Mutations in a minibinder against 3-oxo-tetronate 4-phosphate decarboxylase

The target is a bacterial 3-oxo-tetronate 4-phosphate decarboxylase. Its binding site for the 71-residue minibinder comprises a strand and a helix that present hydrophobic side chains, bordered by loops carrying acidic and basic residues.

Target sequence: MTEAELRQEITRLARSLFERGYSVGSAGNMSAAVADGYLMTPTNSSLGHLDPESLSKLDLEGKHVDGLPPSKELPLHLAFYATRPQYKAVVHLHSTYATALSCLSIADEDDCLEPITPYLIMRVGRLKYLPYTMPGSPLTGEMIRGLKGRHAAVLLGNHGPVVSGPDIVSAVYAAEELEESAKLQMLLRGQGPRHLNTQQIEELRTRYGEP

Starting binder sequence: MRKSYGLTKEEVKKLFKVYKELKKGAKNNDDIIKAIIDFLYDTKKKDDDLYQRKLQLMLNFIIDEEYYEKL

Binder helices 2 and 3 cover target P131, L139, M143 and L147. The binder's N-terminal loop meets target E109 and D110, while the beginning of helix 3 faces target K148 and R150. All structures and binding effects described here come from computation rather than experiment. Each candidate is made from, and compared with, the working design, meaning the best binder sequence up to that point.

1. As a result of R2K, predicted affinity for the target rises sharply. In the N-terminal loop, lysine does what arginine did, hydrogen bonding to the backbone of target I106 and A107 and forming a salt bridge with target E109. Nearby, binder K3 trades an unfavorable approach to target R126 for a salt bridge with target D110. Binder Q52 also shifts its contacts, and binder N60 loses a hydrogen bond to target K128. The smaller cation may let the loop settle better against the acidic patch. R2K is carried forward.

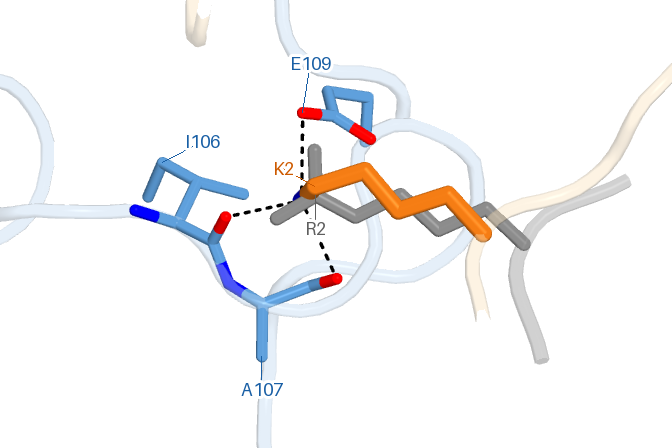
R2K beside target I106, A107 and E109, with the old side chain in gray, the new one in orange and target residues in blue. The close-ups each come from a single predicted structure, whose polar contacts are dashed; the text goes by what most predictions agree on, which may be fewer bonds.

2. The D48W variant, modelled with the target, appears to be a far weaker binder. In helix 3, D48 forms a salt bridge with target K148, whereas the tryptophan variant has no reliable placement on the target. The large indole may be hard to accommodate here. The working design is unchanged.

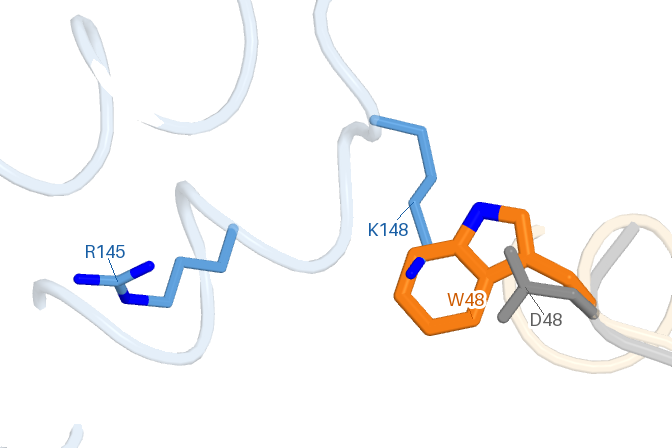
D48W, overlaid on the earlier design's pose, with target R145 and K148.

3. Q52S with N60D can be regarded as a predicted upgrade to binding. Both lie in helix 3. Serine gives up glutamine's packing against target L147, K148 and R150, keeps the hydrogen bond to R150 and adds one to the backbone of target G146. D60 still rests against target E109, now pairing like charges, and binder K3 gains a salt bridge with target D108. The new polar contacts may outweigh the repulsion, but neither mutation can be credited alone. Both join the working design.

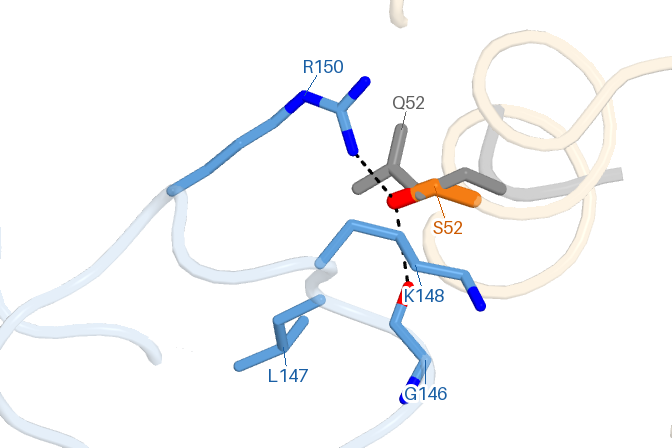
Q52S with target G146, L147, K148 and R150.

4. The D49R variant is expected to bind much less strongly. D49, in helix 3, forms a salt bridge with target R150, and with arginine no dependable complex emerges. Replacing an attractive pair with two positive charges is a likely cause. D49 is retained.

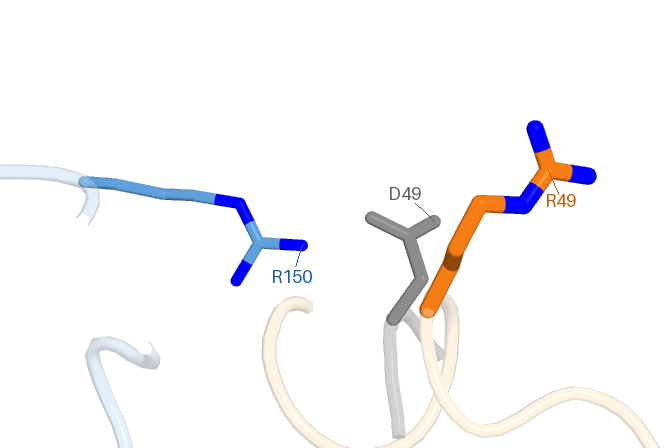
D49R, superimposed on the earlier design's pose, with target R150.

5. D48Y is predicted to be a neutral change. Tyrosine loses the salt bridge to target K148 but still lies against that residue, and it hydrogen bonds to the backbone of target R145. Binder D49 takes up a salt bridge with K148, which may compensate. Position 48 thus seems able to forgo its charge and accept a ring smaller than tryptophan's. The mutation is not adopted.

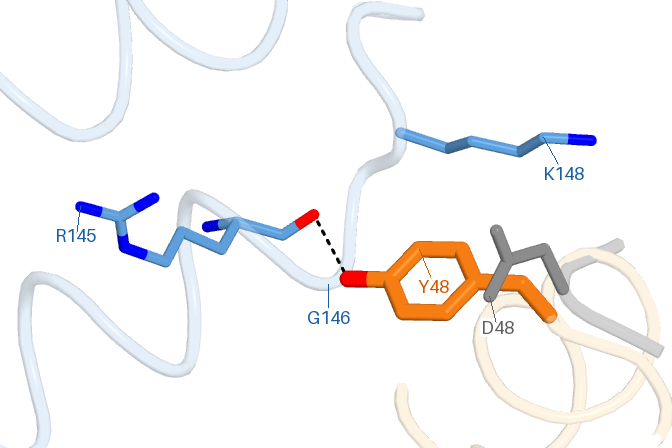
D48Y with target R145, G146 and K148.

6. Computed binding by the N29M variant falls far behind that of the working design. N29, in helix 2, hydrogen bonds to the backbone of target Y132. Methionine has no amide to make that bond, which may be why the variant finds no convincing binding mode. N29 stays.

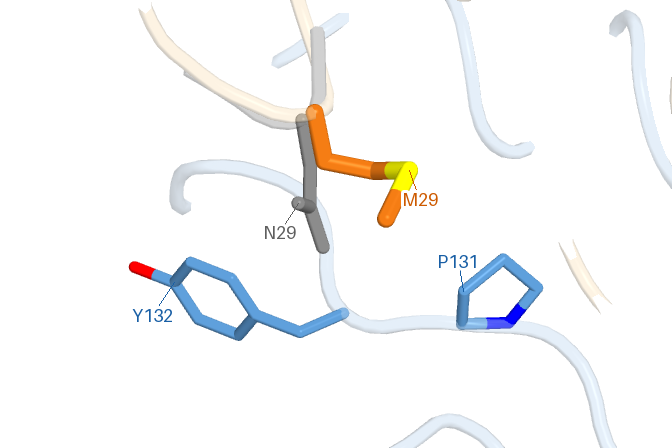
N29M with target P131 and Y132.

7. With D49Y, much of the predicted affinity is lost. Tyrosine cannot reproduce the salt bridge from helix 3 to target R150, and the binder's placement becomes uncertain. Since an uncharged replacement fares as poorly as arginine, the carboxylate itself probably matters, although both substitutes are also bulkier. The mutation is set aside.

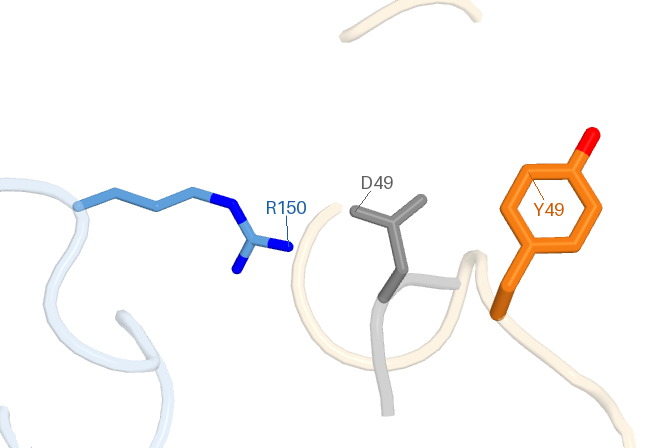
D49Y, overlaid on the earlier design's pose, with target R150.

8. The variant carrying K17E and D48S seems no different as a binder when modelled. Position 17, in helix 1, makes no lasting target contact with either side chain. S48 stays against target K148 and replaces the salt bridge with a hydrogen bond, again suggesting that this charge is dispensable. Neither mutation is carried forward.

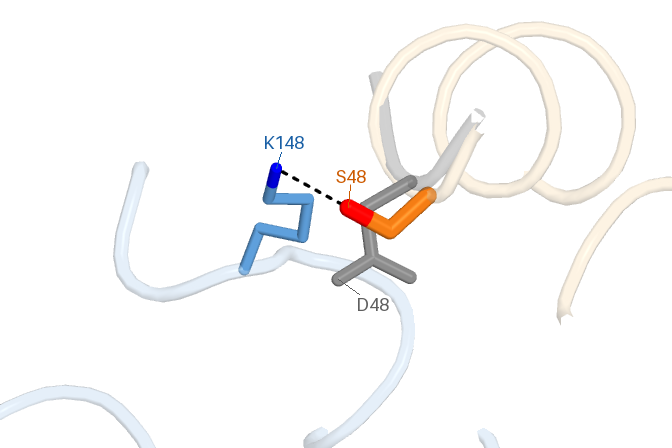
D48S with target K148.

9. L59W amounts to a downgrade in predicted binding. From helix 3, both leucine and tryptophan contact target P131 and M143, so the contacts alone do not explain the loss. The rigid indole may fit this hydrophobic patch less well than an aliphatic chain. L59 is retained.

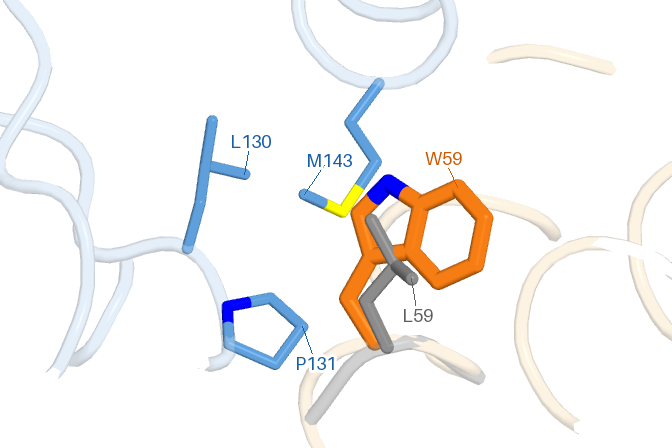
L59W with target L130, P131 and M143.

10. The variant combining D30N and Q56N is expected to bind less strongly. In helix 2, N30 preserves aspartate's packing against target T133, M134 and L139, along with its hydrogen bonds to target S137 and the M134 backbone. In helix 3, the shorter N56 still touches target K128 but loses glutamine's hydrogen bond to it and the contact with target L147. The salt bridge from binder K3 to target D108 also disappears. Reduced reach at 56 is a plausible cause, though weaker hydrogen bonds from a neutral residue 30 could contribute. Neither mutation is kept.

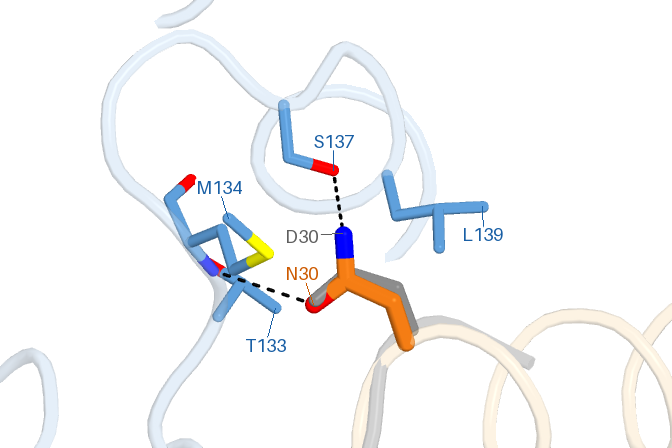
D30N with target T133, M134, S137 and L139.

11. K34E is predicted to give a far worse binder. Either side chain at this helix 2 position lies against target L139, and the contact changes occur elsewhere. Binder I37 and K44 gain contacts with target E142, while the N-terminal loop loses its hydrogen bond to the target I106 backbone and its salt bridge with target D108. The charge reversal may shift the binder as a whole, though the local contacts do not show why. K34 stays.

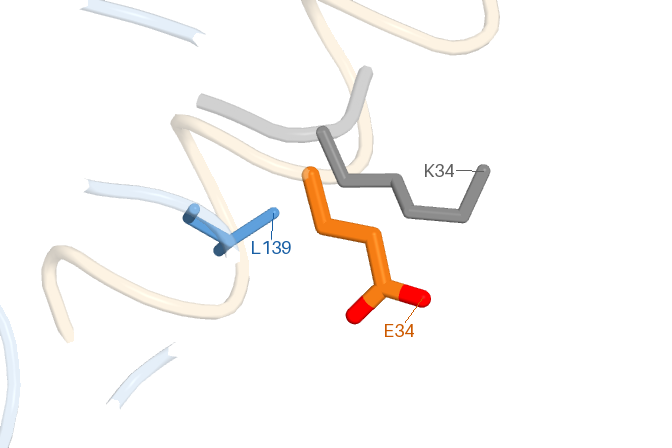
K34E with target L139.

12. Modelled binding by the I63L variant trails that of the working design. At the end of helix 3, both isomers contact target E109, Y129, L130 and P131. However, binder Q56 loses its hydrogen bond to target K128, and binder K3 its salt bridge with target D108. Isoleucine's β-branched shape may seat the helix better. I63 is retained.

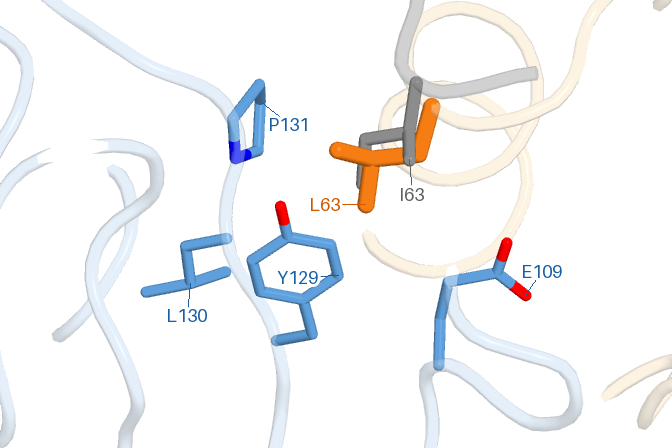
I63L with target E109, Y129, L130 and P131.

13. As a result of K44F, predicted affinity drops steeply. K44, in helix 2, only grazes target K148, yet the phenylalanine variant cannot be placed reliably. So slight a contact does not account for the loss. The working design is unchanged.

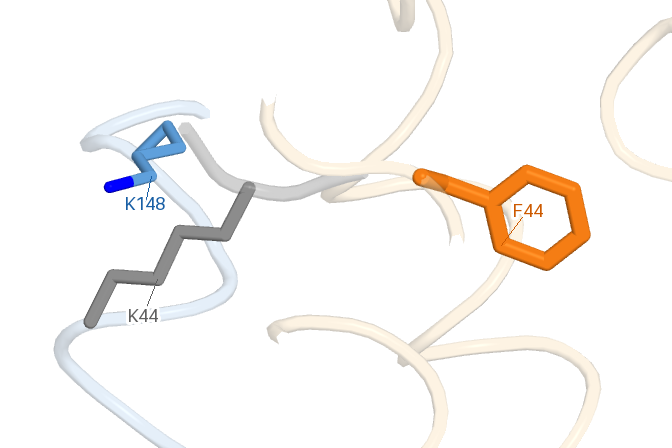
K44F, superimposed on the earlier design's pose, with target K148.

14. Modelled in the complex, the variant with K3N and N29F appears to bind far more weakly. K3N removes the loop charge that pairs with target D108, and N29F removes the helix 2 amide that bonds to the target Y132 backbone. No well-defined complex results. The behavior of N29M suggests that losing the amide could suffice, but the two effects are not separated. Both mutations are set aside.

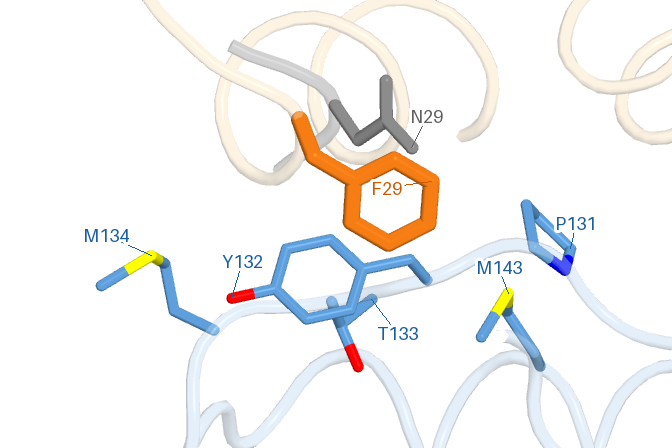
N29F, overlaid on the earlier design's pose, with target P131, Y132, T133, M134 and M143.

15. K9E with L59M can be considered neutral for predicted binding. Position 9, in helix 1, has no persistent target contact before or after. M59 keeps leucine's contacts with target P131 and M143 and also reaches target L130. Its flexible chain may adapt to the patch more readily than tryptophan does. Neither mutation is adopted.

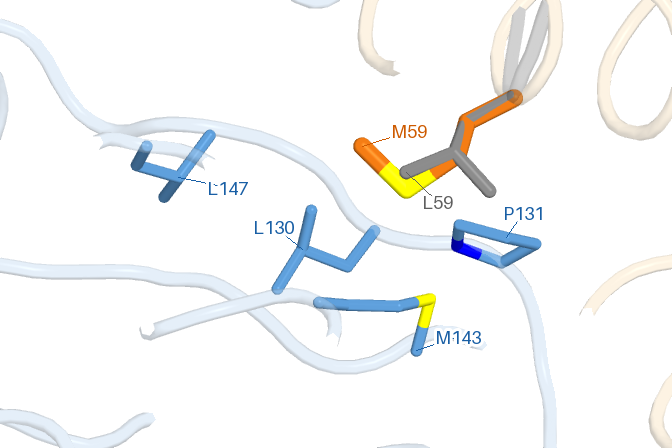
L59M with target L130, P131, M143 and L147.

The best design overall is candidate 3, which carries R2K, Q52S and N60D and is predicted to bind far better than the starting binder.

Final binder sequence: MKKSYGLTKEEVKKLFKVYKELKKGAKNNDDIIKAIIDFLYDTKKKDDDLYSRKLQLMLDFIIDEEYYEKL

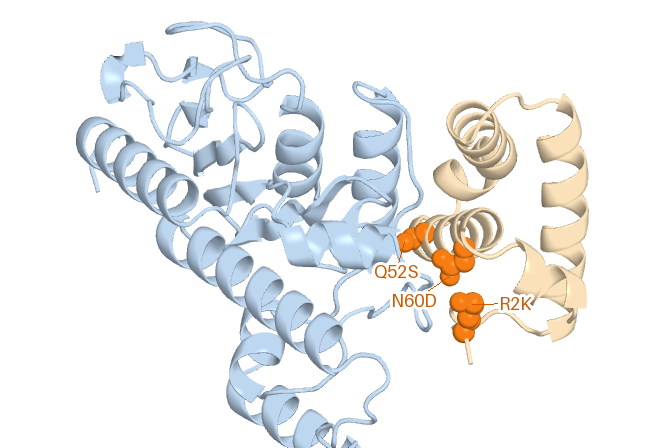
The final complex, with the target in pale blue, the binder in pale orange and the side chains that differ from the start as orange spheres.

Against this target, the predictions favor aliphatic side chains over the patch around target P131, L139 and M143, supplied by binder I33, L59, I62 and I63. Position 59 accepts leucine or methionine, while 63 prefers isoleucine to leucine. Around this center, the favored polar anchors are binder N29 for the target Y132 backbone, binder D49 for target R150, and a basic N-terminal loop, with lysine at 2, for the target's acidic patch. Binder S52 with D60, and D30 with Q56, are supported only as pairs. Position 48 tolerates aspartate, serine or tyrosine. The predictions argue against tryptophan at 48 or 59, hydrophobic replacements at 29, bulky non-acidic residues at 49, glutamate at 34 and phenylalanine at 44.